Student: The target is the addiction module toxin RelE from the Parcubacteria group: MSIKNFEIRFFDEALDFIYQLSEADKAKILAHIKTMETDFDTVYTKLLKSPIRELVVKKYRLLFFIKKNTIYFVRGFIKKSQKTPIQEIHKAEDIYKMMQ

The starting nanobody, numbered sequentially along its chain, is: QVQLVESGGGLVQAGGSLRLACIASGRTFSIRDTAWFRQAPGKEREFVAAIQFLLDSTYYGESVKGRFTISRDNAKNTVYLQMNRLKPEDTAVYFCAASRSYSAPIRDPDSYGFWGQGTQVTVSS

Folding the sequences together gives this model.
């Protein structure tokens, strides 16, 4: 079985979200994302609505999808309730469709 | 605006080493994903290596993996390509490139919007 390695890419809004965080929280999020490159299954993520997935770190949520061998982070937000806002899922879906 | 200048090319015997530098200059700018591509006469441009801005993850073309190392010095706005155990097949013009976005595929030359003029590397047998 070959070892899986993912390429990581960021859309601007996800990157902007990460950069507005404290240095400590930014470092924690980036460490999780770095781990996803080689050990994806060890990082807590959730499937929200195919193909949109969510990385969960503290109060932060980062929406992503996988195409081929690349993880694309598209949205980031602070959790306000137990459910991911439908508007965030729709924005991520729109980005996914634009890449077809 | 991003301007890239390569240096460190030259003539070297097979088995030798060279270190290329890609220096970003011009107005103040953010560090971008940076890649090296190479092109030998009569051949298509080939991906060599890249370093991702945010994660510092590194990527290598299959023909150079294990021999070349890409690294970054943010204080100098410089990306280096250390080339060890050089072979005549490594002879090419080496180009430094910087991404126009963080979402485009890192190995695809079309992902890069800023290019240096290139530096010649010649490996003699």
């Amino acid at each position: 079985m070959s070892i899986k390695n993912f390429e990581i890419r960021f859309f601007d809004e996800a990157l902007d979200f990460i950069y507005q965080l404290s240095e400590a929280d930014k470092a924690k999020i980036l460490a999780h994302i770095k781990t996803m490159e080689t050990d994806f299954d060890t990082v807590y993520t959730k499937l929200l609505k195919s193909p949109i997935r969510e990385l969960v770190v503290k109060k932060y949520r980062l929406l992503f999808f996988i195409k081929k061998n690349t993880i694309y982070f598209v949205r980031g937000f602070i959790k306000k309730s137990q459910k991911t806002p439908i508007q965030e899922i729709h924005k991520a879906e729109d980005i996914y469709k634009m890449m077809q | 605006q991003v301007q890239l200048v390569e240096s460190g090319g030259g003539l070297v015997q097979a088995g030798g080493s060279l270190r290329l530098a890609c220096i970003a200059s011009g107005r103040t700018f953010s560090i971008r994903d940076t890649a090296w591509f190479r092109q030998a006469p009569g051949k298509e441009r080939e991906f060599v290596a890249a370093i991702q801005f945010l994660l510092d993850s590194t990527y290598y073309g299959e023909s150079v993996k294990g021999r070349f190392t890409i690294s970054r010095d943010n204080a100098k706005n410089t990306v280096y390509l250390q080339m060890n155990r050089l072979k005549p097949e490594d002879t090419a013009v080496y180009f430094c490139a910087a991404s126009r976005s963080y979402s485009a595929p890192i190995r695809d030359p079309d992902s890069y919007g800023f290019w240096g003029q290139g530096t010649q590397v010649t490996v003699s047998s």

Tutor: All structures and effects on binding here are computed, and none has been tested experimentally.

Student: What happens with L55R and Y102E together?

Tutor: The mutant is predicted to weaken binding sharply and has no reliable pose. In CDR2, L55 rests against the target's I8, F10, L30 and I33, while Y102 in CDR3 covers its F10 and L15. Charges probably suit these greasy surfaces poorly, though either swap could be responsible.

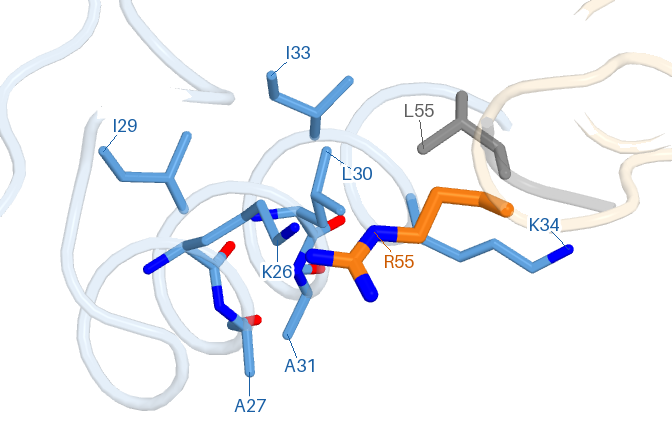
L55R overlaid on the earlier pose near target L30, I33 and K34, with the old side chain gray, the new orange and the target blue. These views use one predicted model apiece and draw its polar contacts as dashes; only those that persist from model to model count as bonds in the text.

Student: And Q52M, in CDR2?

Tutor: It is computed to be unfavorable, leaving the docking uncertain. Q52 hydrogen-bonds to the backbone of target I8. Methionine cannot replace that bond and, in this template, apparently gains too little in exchange.

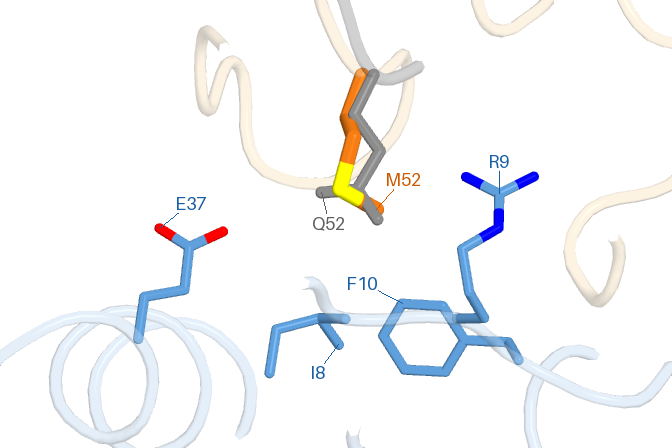
Q52M beside target I8, R9 and F10.

Student: How about S57A with I106V?

Tutor: That mutant underperforms badly in silico, with no dependable pose. Alanine lacks the hydroxyl that links S57 in CDR2 to target K34 and E37, and valine shortens a CDR3 side chain lying against target E7. Either loss might matter.

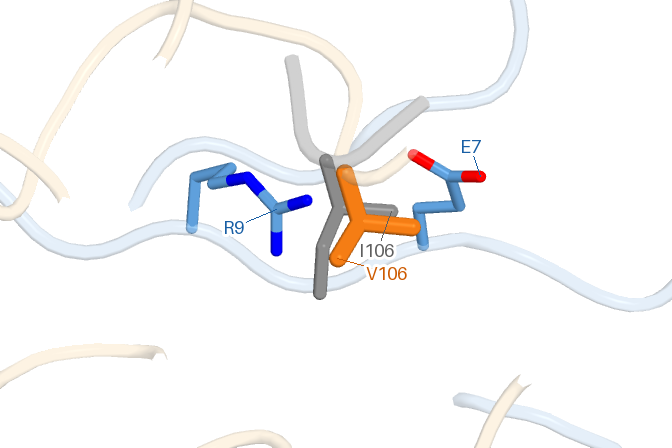
I106V near target E7 and R9.

Student: What about Q52Y plus L55V?

Tutor: The pair is predicted to diminish binding greatly, and the complex is poorly defined. A bulky ring replaces the amide that bonds to target I8, while valine may not reach the hydrophobic patch leucine covers. Their effects cannot be separated.

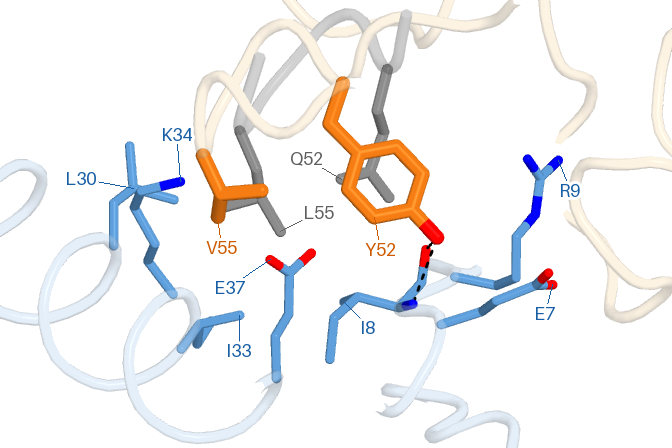
L55V and Q52Y near target I8, L30 and I33.

Student: What do D33H and S101Y do?

Tutor: They are computed to be strongly unfavorable, with no trustworthy placement. D33 in CDR1 forms a salt bridge with target R9, which S101 in CDR3 only grazes. Histidine removes the negative charge, and tyrosine may crowd the same arginine.

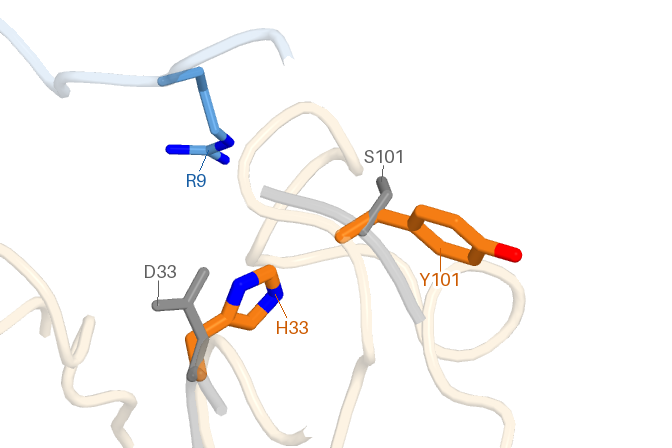
D33H and S101Y around target R9.

Student: And D33S with G113D?

Tutor: This mutant underperforms in silico, and its pose is unresolved. G113 in CDR3 has no lasting target contact. Both swaps at binder position 33 give up the salt bridge to R9, suggesting that it matters, though neither comes alone.

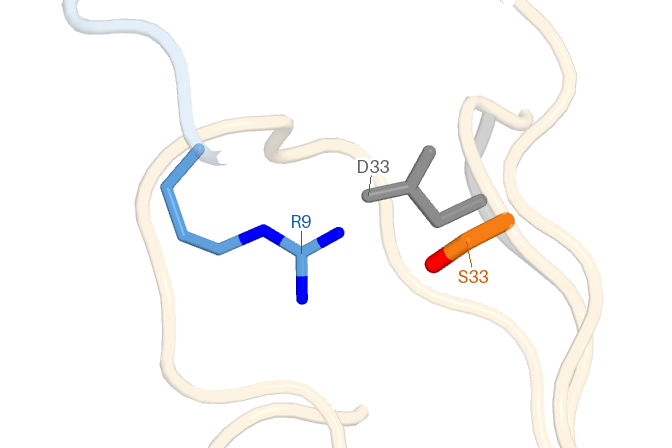
D33S beside target R9.

Student: How does Q52L fare?

Tutor: It is predicted to weaken binding substantially, leaving no clear pose. The hydrogen bond to target I8 is forfeited, and branched leucine may fit this spot worse than flexible methionine.

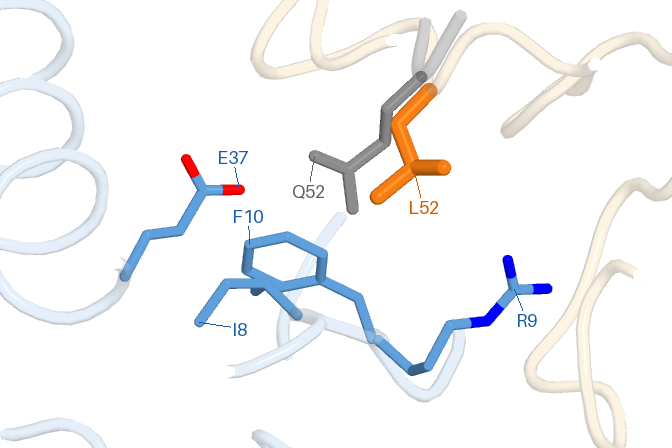
Q52L near target I8, R9 and F10.

Student: What about L54F, in CDR2?

Tutor: The swap is computed to be unfavorable, and the docking becomes doubtful. L54 nestles among target F10, L15, Y19 and L30. Phenylalanine is also hydrophobic, so its size or shape is the likely problem.

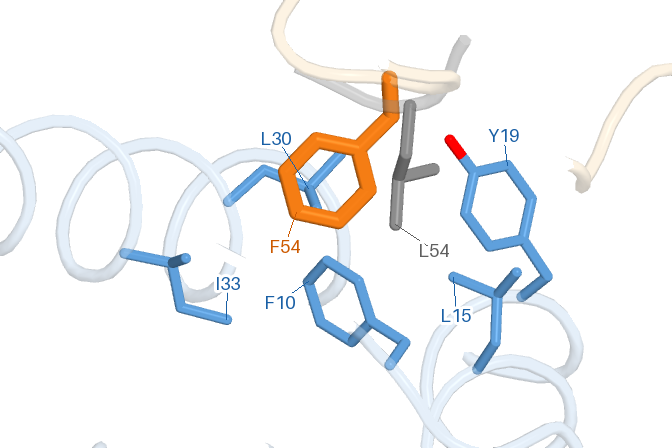
L54F among target F10, L15, Y19 and L30.

Student: And S57R?

Tutor: It is predicted to diminish binding severely, with no credible pose. Serine hydrogen-bonds to target K34 and E37. Arginine could in principle pair with the glutamate, but it may be too long, or repelled by the lysine.

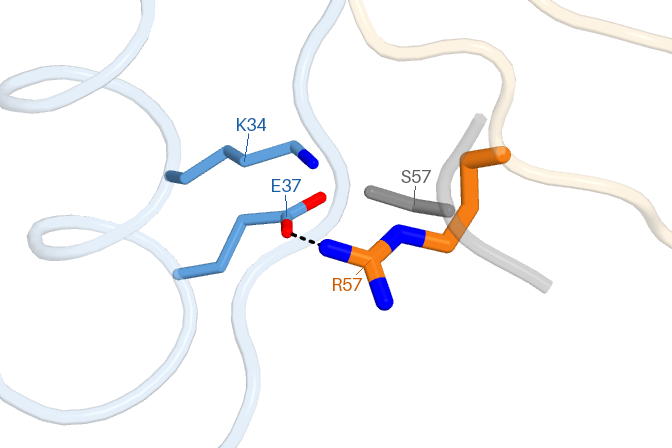
S57R beside target K34 and E37.

Student: What comes of L54I with D108E?

Tutor: This mutant is predicted to strengthen binding and becomes the template. I54 keeps target F10, L15 and Y19 but loses L30. Position 108 in CDR3 makes no steady contact with either acid. Elsewhere, S101 gains a backbone hydrogen bond to target R9, and F53 leaves target Y19. These contacts do not clearly explain the gain.

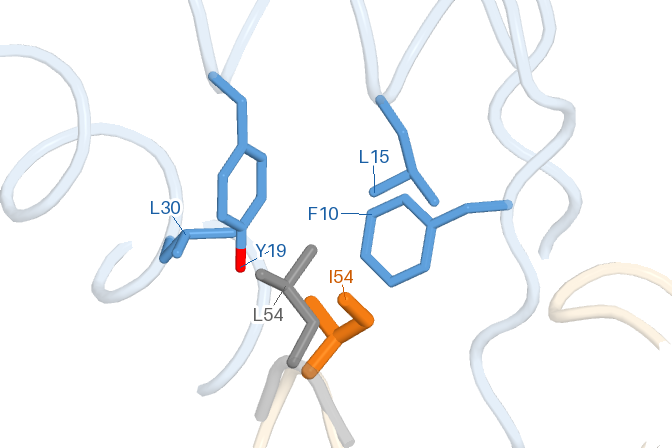
L54I among target F10, L15, Y19 and L30.

Student: What does S103L do on that template?

Tutor: It underperforms heavily in silico and has no settled pose. S103 in CDR3 forms a backbone-to-backbone hydrogen bond with target F10 and touches F11. In these surroundings, a larger side chain may disturb that pairing.

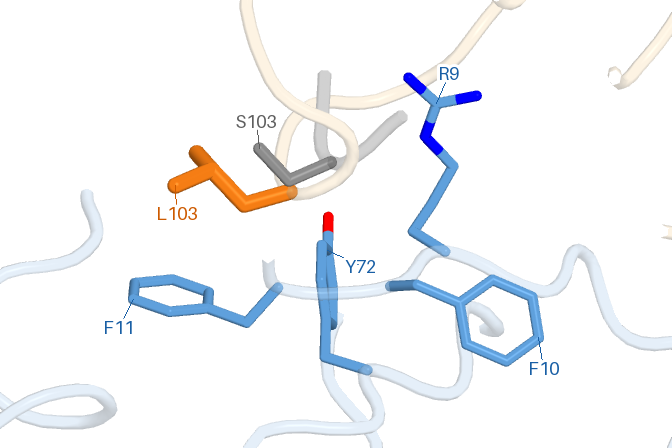
S103L near target F10, F11 and Y72.

Student: And Y102V with S103G?

Tutor: They are computed to be highly unfavorable, with the placement uncertain. Both original residues pair with the backbone of target F10. Valine removes the ring covering target F10 and L15, and glycine may loosen the loop, but neither effect is isolated.

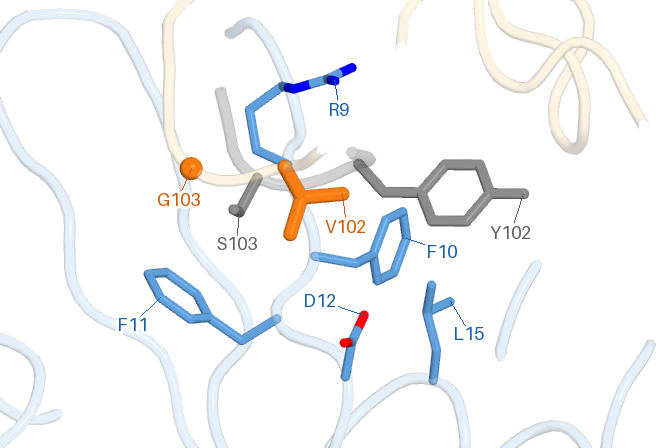
Y102V and S103G overlaid on the earlier pose near target F10, F11 and L15.

Student: What if I54L restores the leucine?

Tutor: That is predicted to diminish binding, even though leucine regains target L30 while keeping F10, L15 and Y19. Since E108 stays, this comparison isolates a preference for isoleucine. Its shape may fit better; touching more residues is not enough.

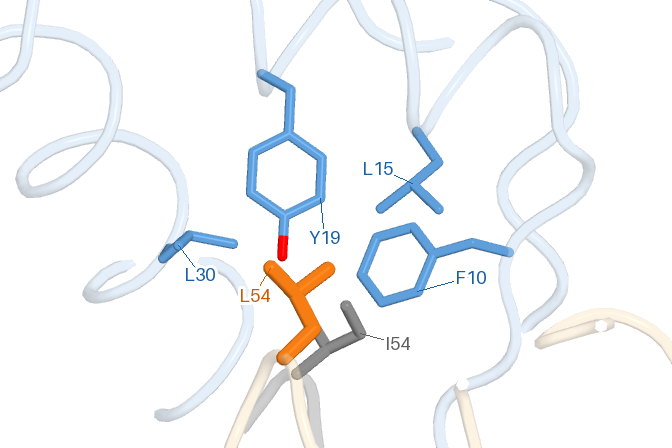
I54L among target F10, L15, Y19 and L30.

Student: How about Q52L with A104G?

Tutor: The mutant underperforms by a wide margin in silico, without a convincing pose. Leucine again gives up the bond to target I8. A104 in CDR3 bonds to target R9 through its backbone, which glycine could still do. Q52L is already unfavorable alone in the starting design, so glycine's role is unclear.

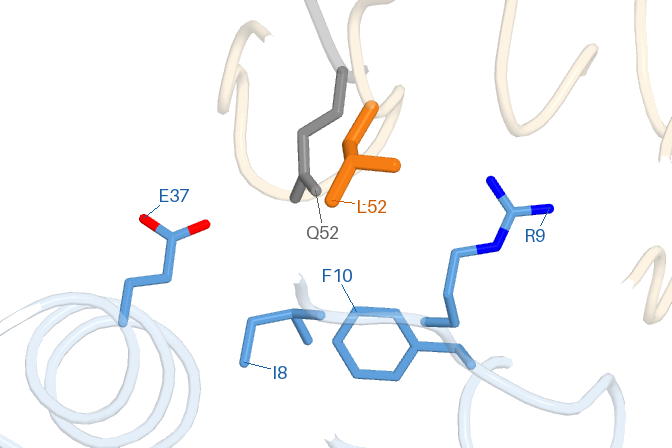
Q52L beside target I8, R9 and F10.

Student: And T34V, in CDR1?

Tutor: It is predicted to boost binding, so the template now carries it too. Neither side chain steadily touches the target, suggesting an indirect effect on how the loops sit. Y59 gains a hydrogen bond to the backbone of target I8, I106 moves from target E7 to R9, and R107 settles against E7.

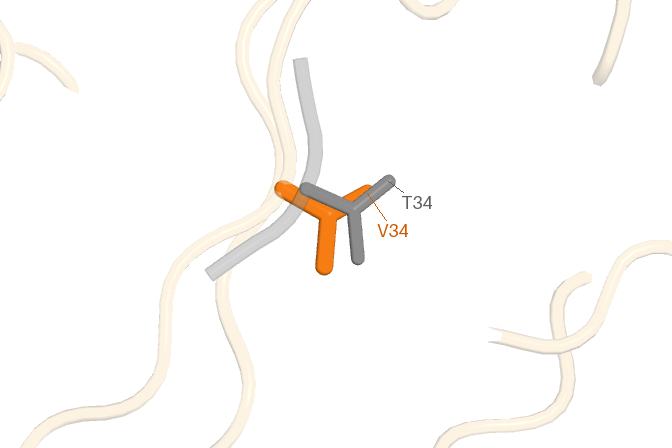
T34V, with no target residue close enough to be drawn.

Student: What happens when Q52M and S103L are combined here?

Tutor: The mutant outperforms the template in silico and replaces it. M52 trades its hydrogen bond for packing against target I8 and F10. L103 gives up the backbone pairing with target F10 but lies against F10, F11 and Y72. Meanwhile, I54 loses target L15, L55 loses F10, and Y59 loses its bond to I8.

Each swap is unfavorable alone on an earlier template. They may cooperate in enclosing F10, or depend on intervening changes such as T34V, so neither earns the credit by itself.

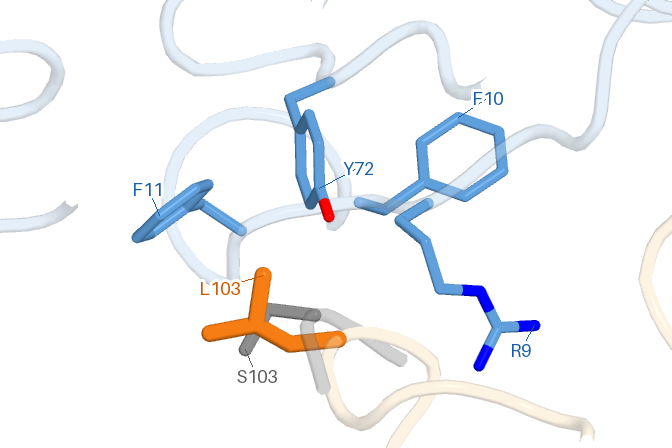
S103L beside target F10, F11 and Y72.

Student: And I54N with S57G?

Tutor: They are predicted to weaken binding markedly, and no firm pose emerges. Asparagine puts a polar group where isoleucine meets target F10, Y19 and L30, while glycine drops the hydroxyl serving target K34 and E37. Both plausibly hurt.

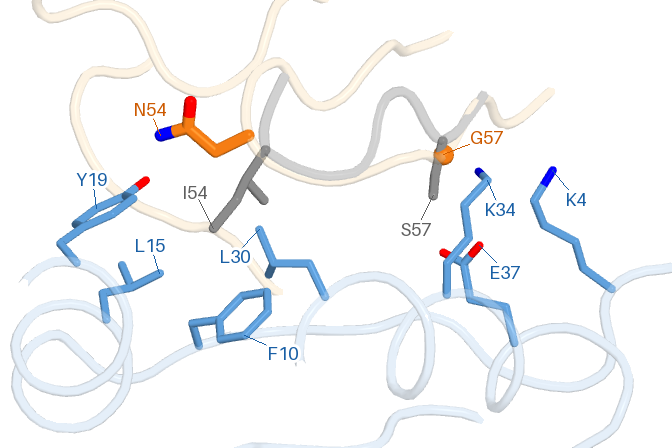
I54N and S57G overlaid on the earlier pose near target F10, Y19, L30, K34 and E37.

Student: Which design comes out best overall?

Tutor: The one carrying T34V, Q52M, L54I, S103L and D108E. It far outperforms the start in silico, and its interface is confidently modeled: QVQLVESGGGLVQAGGSLRLACIASGRTFSIRDVAWFRQAPGKEREFVAAIMFILDSTYYGESVKGRFTISRDNAKNTVYLQMNRLKPEDTAVYFCAASRSYLAPIREPDSYGFWGQGTQVTVSS

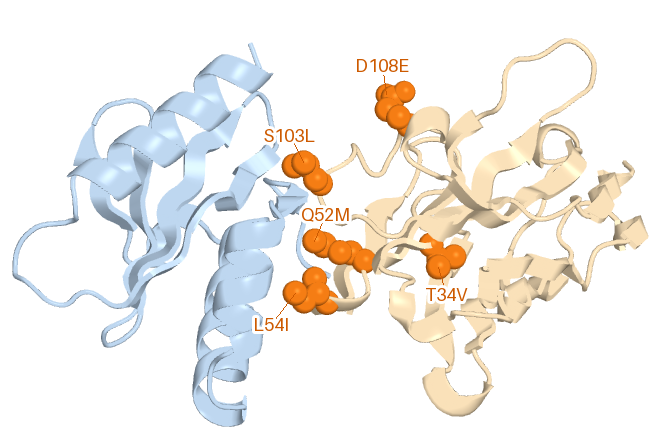
The final complex, with the target pale blue, the binder pale orange and side chains that differ from the start as orange spheres.

Student: So what does this target want from a binder?

Tutor: The predictions favor closely fitted hydrophobic side chains around target F10. On the binder, that means isoleucine at 54, leucine at 55 reaching target I8, L30 and I33, and tyrosine at 102, whose backbone also pairs with F10. M52 and L103 extend this cover, but are favored only as a pair in a template with V34, which itself lies off the interface.

Around that core, the favored design has complementary polar groups. Binder D33, R32 and R107 form salt bridges with target R9, D12 and E7, respectively. The small hydroxyl side chain of S57 bonds to target K34 and E37, with Y59 also engaging E37.

The predictions argue against phenylalanine at 54, leucine at 52 and arginine at 57. Less firmly, since those swaps come in pairs, they discourage charged or polar replacements in the hydrophobic core and the loss of binder D33 or the S57 hydroxyl.